Designing a minibinder for a PTS transporter IIB subunit

The starting design is a helical minibinder of 63 residues: MLSKKERKELAFEILKEAVKYYKKNGLSVSVDTLAQIYQAATGDPDDDGVTEEEYEEFEKLLQ

Its target is subunit IIB of a PTS mannose/fructose/sorbose transporter from Bacillota: MKHIRIDNRLIHGQVAAAWKNNIGADAIIVCNDDVAKDPIQKMVLPMAAQGSKVLVFSINELIEYDKKNPNETKFVICKFASDCLQLLEKGIEVEEVNIGNQAPVLNTDYVMVNGFVAATKEDAVTYRKIAKYRNGKLPCQVVPTRPVEDFLELLEKAGL

Modelled complex:
């Protein structure tokens, strides 16, 4: 895969379109097991895509899709870090992983790591596992034209 | 072409029908998921986000 973005808002504003265009992908691929089985979310996601093609897959469906389409340039949005980790553990090759967005959840252990991403201690474990697949590098970048942040450094500063 | 206000009104009607679907099928859904459905349905390229007042309306739908 060319690029996996971790973004719990999935497709919003011009963010997904900007990344799709920058990557040169034909489709926006959304990957999450709960989203893939929800007919409502599957119906509305294309409405956010600004005319871009949208595919929605479970983890296993995306793995099968990647096997059947090995030469396609793929832009994938994972809802959670755990979705991304499962893909990597199952042997998916990826050129770039980007930490995009995670809204905090009320009455939980979420801590703001920067202006766009909240994380728990459990999330931090997952992110560090992802970083091992990425030579210890985990960029955080909202859109291609904005500065890249070092997400592991942000986690340390937040005490995670 | 629909205005932003009209898109939001339509998106909220879609959200009401989605909540009916979840309740009818005994499915649990978070306010965060409702916000995602609402924003997707607006198709808003400006990404103004979801207001606190909108979140409160979503919570009322779940009750």

All structures and binding outcomes here are computed estimates, and none has been measured. Target residues are always labelled "target"; the rest are the binder's.

In helix 1, A18, Y21 and Y22 gather around target I40, and Y22 hydrogen-bonds to target D38. In helix 2, I37, A40 and A41 cover target I40, Q41, V44 and M47, while Q36 and Q39 hydrogen-bond to target N8, K79 and R9. Loop residue D47 reaches target R9, H12 and G13. Each mutant is made from and compared with the parent, the best design so far, and its edits are dropped unless stated otherwise.

1. In helix 2, D32 has no steady contact, and I37 rests on target I40, Q41 and V44. Is D32M+I37L estimated to strengthen, weaken or preserve binding? Result: It weakens binding, by this estimate. L37 keeps the same neighbors, M32 finds no partner, and Q36 loses its bond to target K79. Leucine may fit this patch less well, though neither edit is tested alone.

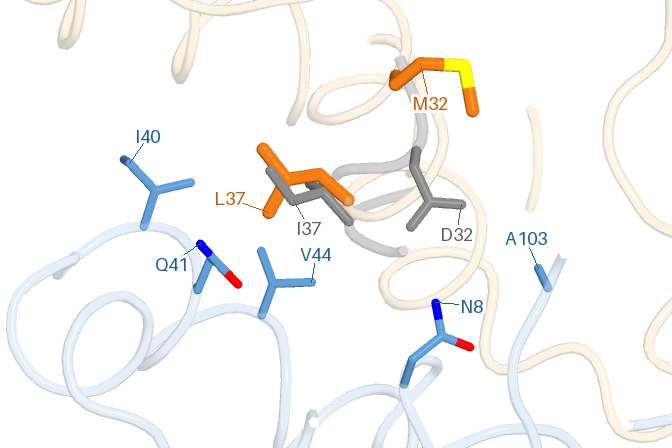
I37L and D32M near target N8, I40, Q41 and V44, with old side chains gray, new ones orange and target residues blue. Only one of the repeated predictions is pictured each time, with dashes for its possible hydrogen bonds; a bond that most other predictions lack is treated as absent in the text.

2. Q39 hydrogen-bonds to target R9, while D32 is unengaged. Would D32E+Q39T strengthen the predicted grip? Result: No, predicted binding stays roughly where it was. E32 grazes target V105 and T39 lets go of target R9, suggesting that this hydrogen bond is dispensable.

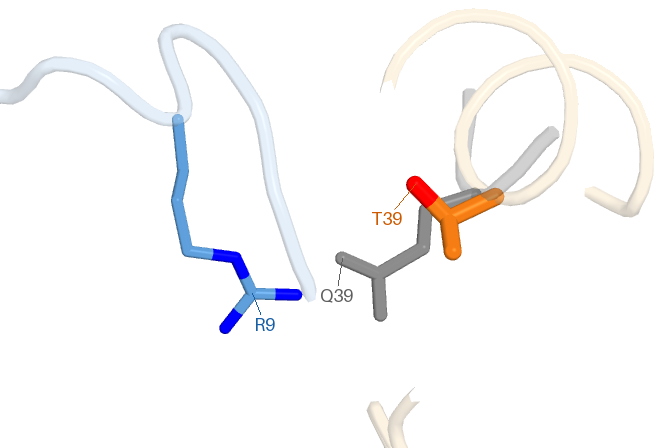
Q39T beside target R9.

3. D32 lacks a partner, and I37 sits against target I40, Q41 and V44. Does D32L+I37W give the target a stronger predicted partner? Result: No, a far weaker one is predicted. The mutant cannot be placed reliably, perhaps because tryptophan is too bulky for isoleucine's site.

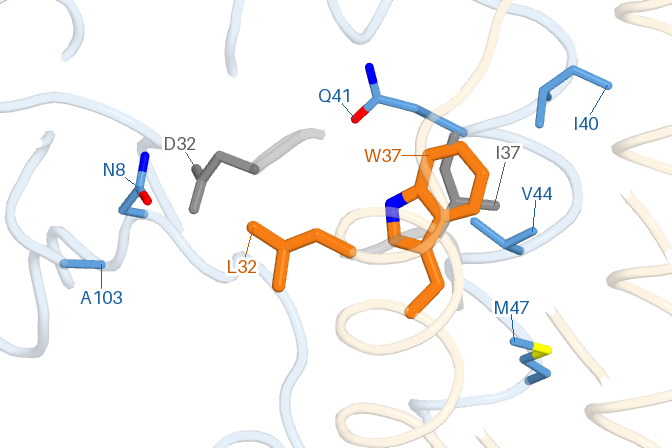
I37W and D32L near target N8, I40, Q41, V44 and M47.

4. In helix 2, T33 brushes target Q41 and K79, and A41 lies against target M47. How does T33S+A41V change modelled binding? Result: It erodes modelled binding. S33 hydrogen-bonds to target K79 in place of Q36, V41 only skims target M47, and D47 leaves target H12. Branched valine may sit poorly where alanine fits closely.

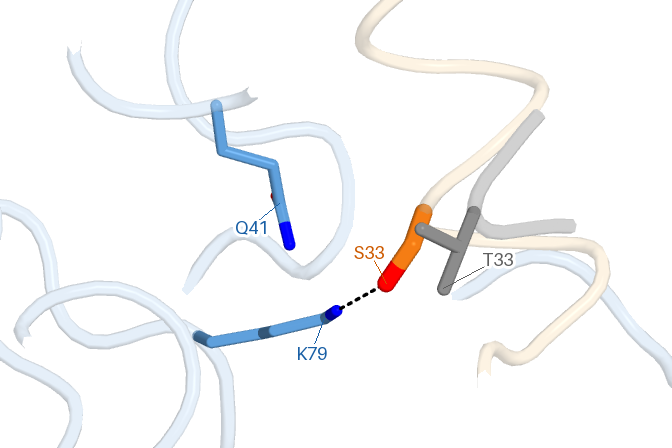
T33S beside target Q41 and K79.

5. In the loop, G43 lightly touches target M47, A48 and Q50, and P45 grazes target G13, Q14 and Q50. Is G43Y+P45N expected to bind worse? Result: Yes, worse in the prediction. Y43 leans on target M47 and N45 hydrogen-bonds to target Q50, so the contacts do not explain the decline.

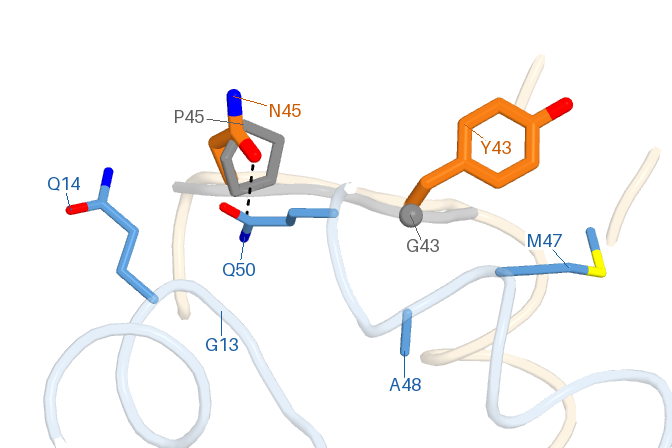
P45N and G43Y near target G13, Q14, M47, A48 and Q50.

6. A18 rests on target I40, and P45 skims target G13, Q14 and Q50. Does A18G+P45D compromise predicted recognition? Result: No, predicted recognition is about the same. D45 meets target G13 and hydrogen-bonds to target Q14, and A41 gains target V44. These gains may offset G18's fainter contact with target I40 and D47's lost packing.

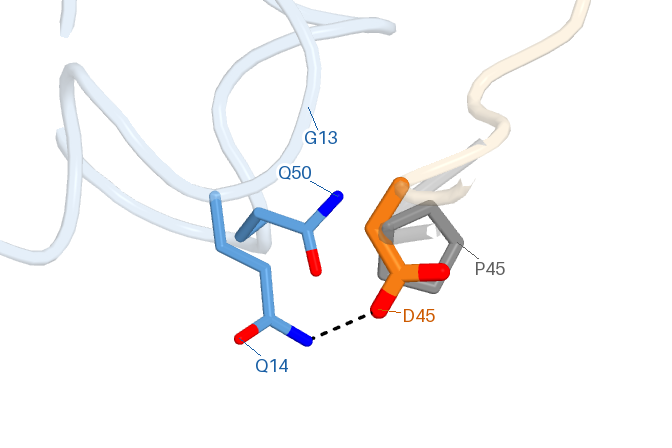
P45D beside target G13, Q14 and Q50.

7. Y22 hydrogen-bonds to target D38 and covers target I40; A40 touches target V44 and shares a backbone hydrogen bond with target A48. What is the best estimate for Y22F+A40G? Result: It weakens binding greatly, by this estimate. No dependable pose emerges. Phenylalanine lacks the bonding hydroxyl and glycine tends to loosen helices, so either could be responsible.

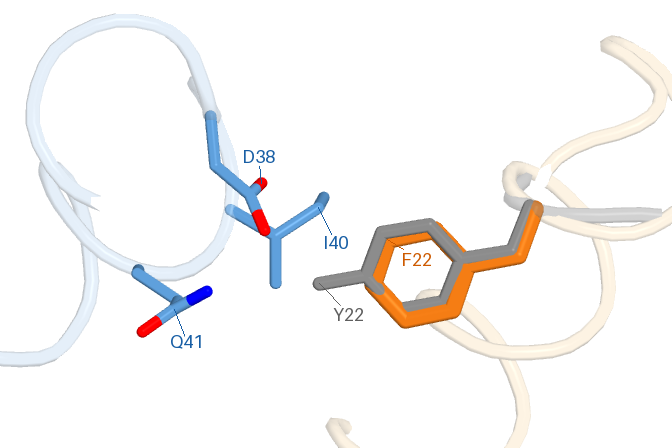
Y22F overlaid on the parent's pose, near target D38, I40 and Q41.

8. I37 nestles among target I40, Q41 and V44, while P45 brushes target G13, Q14 and Q50. Would I37D+P45K tighten the modelled grip? Result: No, the modelled grip is far weaker. The binder's placement becomes uncertain, plausibly because burying a charge in a largely nonpolar patch is costly.

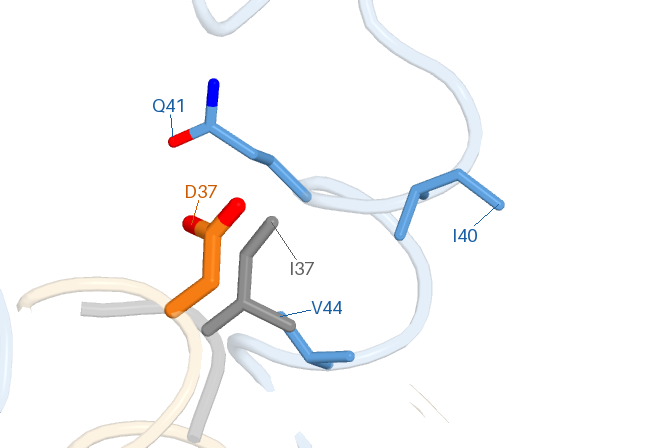
I37D beside target I40, Q41 and V44.

9. Y22 engages target D38 and I40; D47 forms a salt bridge with target R9 and contacts target H12 and G13. Is Y22I+D47T a stronger predicted partner than the parent? Result: No, it is predicted to be much weaker. It has no trustworthy pose. Isoleucine cannot make tyrosine's hydrogen bond and threonine lacks aspartate's charge, and both losses may matter.

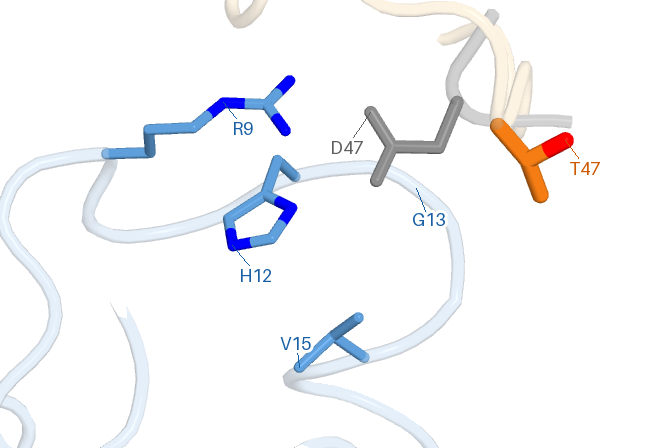
D47T overlaid on the parent's pose, near target R9, H12, G13 and V15.

10. Y22 and D47 hydrogen-bond to target D38 and H12, respectively. What does Y22H+D47S do to computed binding? Result: It erodes computed binding severely. The pose is again unresolved, suggesting that polarity alone is not enough at one or both sites.

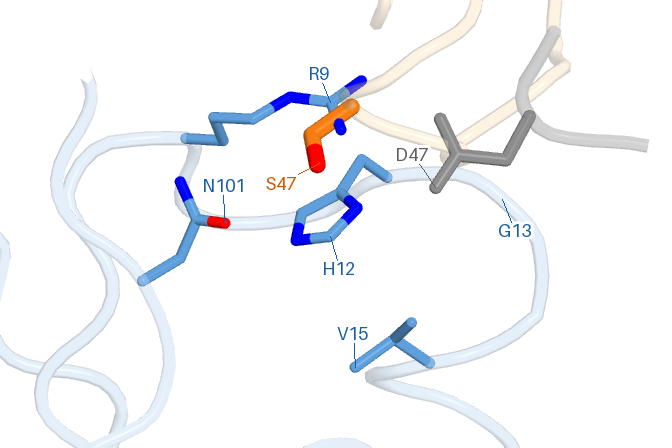
D47S overlaid on the parent's pose, near target R9, H12, G13 and V15.

11. Q36 hydrogen-bonds to target K79 and the backbone of target N8, and Q39 to target R9. Is Q36N+Q39L expected to bind worse? Result: No, better in the prediction, and it becomes the parent. N36 keeps the backbone bond and adds one to target R9, against which both new residues pack. D32 now forms salt bridges with target R9 and K79, and T33 meets target Q41, while D47 loses its salt bridge and packing. Arginine has a nonpolar stem and a charged tip, and this arrangement probably serves both.

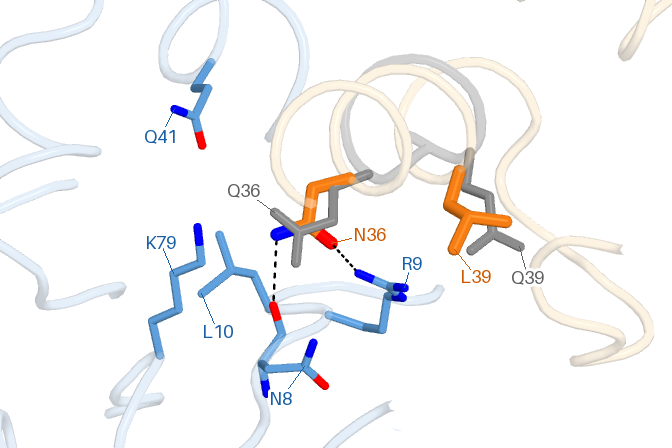
Q36N and Q39L near target N8, R9, L10, Q41 and K79.

12. L10 in helix 1 has no lasting contact, and G43 shares a backbone hydrogen bond with target G13. Does L10K+G43A compromise modelled recognition? Result: No, modelled recognition improves, making this the new parent. K10 stays unengaged and A43 only grazes target M47 and A48, but A41 settles onto target M47 and D47 onto target H12 and G13. Alanine may steady the loop, or lysine may suit an exposed site; their effects cannot be separated.

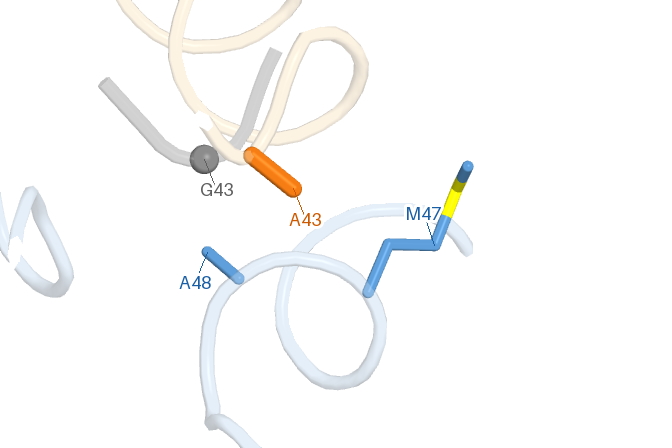
G43A beside target M47 and A48.

13. D32 bridges target R9 and K79, and D47 contacts target H12 and G13. Is D32Q+D47G estimated to strengthen, weaken or preserve binding? Result: It weakens binding sharply, by this estimate. Q32 merely brushes target N8 and A103, G47 holds target H12 only through a backbone bond, and I14 and L39 lose their packing. Removing both carboxylates near a positive patch is a likely cause.

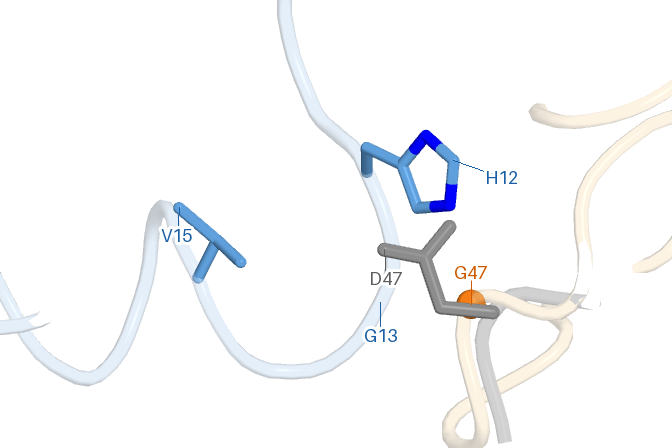
D47G beside target H12, G13 and V15.

14. In helix 2, A35 skims target R9 and A40 sits on target V44. Would A35D+A40L strengthen the predicted grip? Result: No, the predicted grip weakens greatly. D35 still only skims target R9, L40 meets target M47, and the binder shifts, costing D32, T33 and N36 some contacts. Leucine is probably too large for alanine's place.

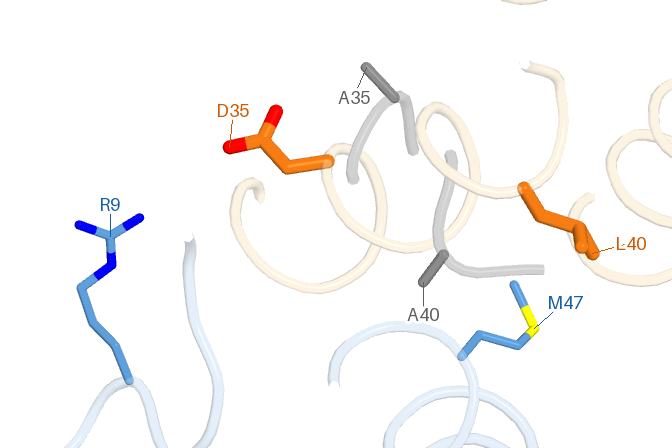
A40L and A35D near target R9 and M47, with the parent overlaid on the mutant's pose.

15. D32 pairs with target R9 and K79, while loop residue G49 has no steady partner. Does D32E+G49D make a stronger computed partner? Result: No, a weaker one, as computed. E32 loses both salt bridges, D49 hardly reaches target R9, D48 replaces D47 at target H12, and A41 leaves target M47. Side-chain length may matter at position 32 as well as charge.

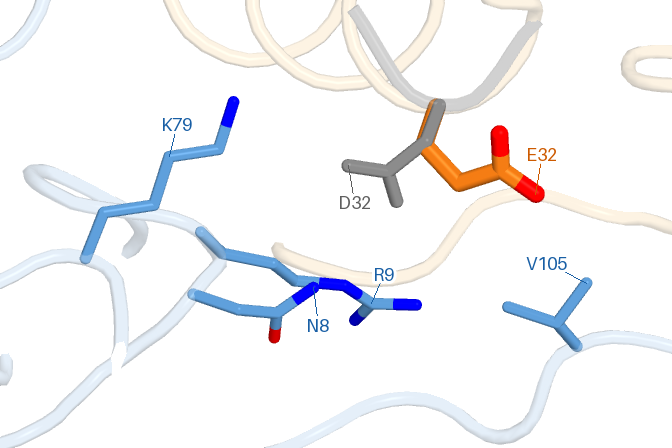
D32E near target N8, R9, K79 and V105.

16. Y55 in helix 3 hydrogen-bonds to target R9, and D32 bridges target R9 and K79. How does D32G+Y55F change predicted binding? Result: It erodes predicted binding. Neither new residue holds the target, and I14, L39 and A41 lose packing. D47 regains its salt bridge with target R9, apparently too little to replace the lost polar groups.

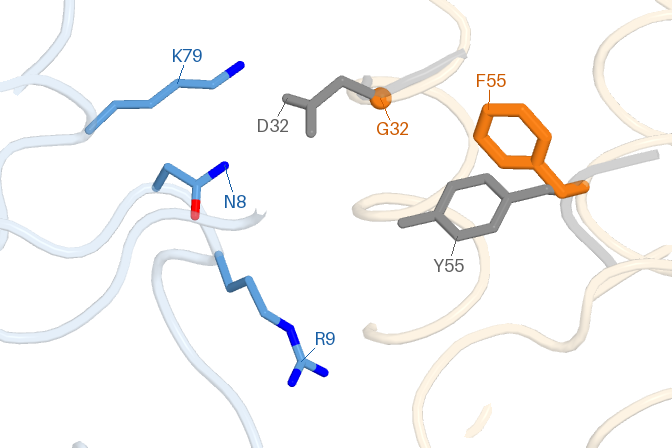
D32G and Y55F near target N8, R9 and K79.

17. Y22 lies against target D38 and I40, and loop residue D44 grazes target G13. Is Y22D+D44L expected to bind worse? Result: Yes, far worse in the prediction. No reliable pose is found. Aspartate removes the ring covering target I40 and may repel target D38.

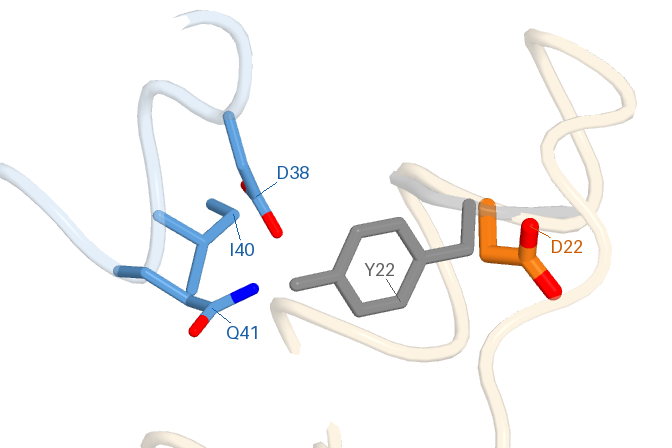
Y22D overlaid on the parent's pose, near target D38, I40 and Q41.

18. I14 in helix 1 rests on target M47, and D32 pairs with target R9 and K79. Does I14V+D32M compromise computed recognition? Result: Yes, computed recognition suffers. The shorter V14 just brushes target V44, while M32 lies against target N8, F80 and V105. This packing seems not to repay the lost salt bridges and methionine contact.

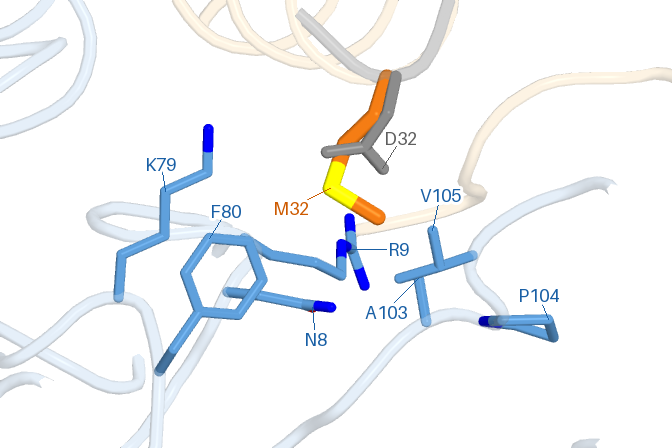
D32M near target N8, R9, K79, F80 and V105.

19. N36 hydrogen-bonds to target N8 and R9, and D44 lightly touches target G13. What is the best estimate for N36M+D44T? Result: It weakens binding, by this estimate. T44 keeps the light touch and M36 contacts target R9, L10 and Q41, but D32 loses target K79 and A41 loses target M47. The loss of asparagine's hydrogen bonds probably contributes.

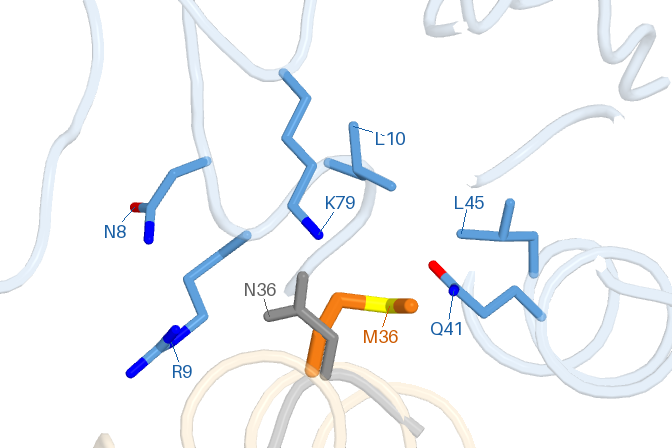
N36M near target N8, R9, L10, Q41 and K79.

The best design is mutant 12, which carries L10K+Q36N+Q39L+G43A and is predicted to bind far better than the start: MLSKKERKEKAFEILKEAVKYYKKNGLSVSVDTLANIYLAATADPDDDGVTEEEYEEFEKLLQ

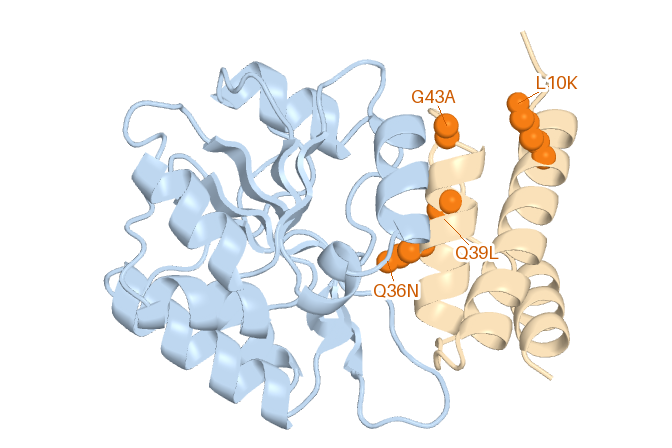
The final complex, with the target pale blue, the binder pale orange and side chains that differ from the start as orange spheres.

Because the edits come in pairs, preferences at single positions are inferences. Over target P39, I40, V44 and M47, the predictions favor a closely fitted nonpolar face: isoleucines at 14 and 37, small alanines at 18, 40 and 41, and tyrosines at 21 and 22, the latter hydrogen-bonding to target D38.

Around target R9, they favor a short acid at 32 that also reaches target K79, a short amide at 36, leucine at 39 and a tyrosine hydroxyl at 55, with D47 holding target H12 nearby. They disfavor bulk or charge at 37, larger side chains at 40 and 41, replacing Y22 or D47, and trading the polar bonds of D32 and N36 for nonpolar contact.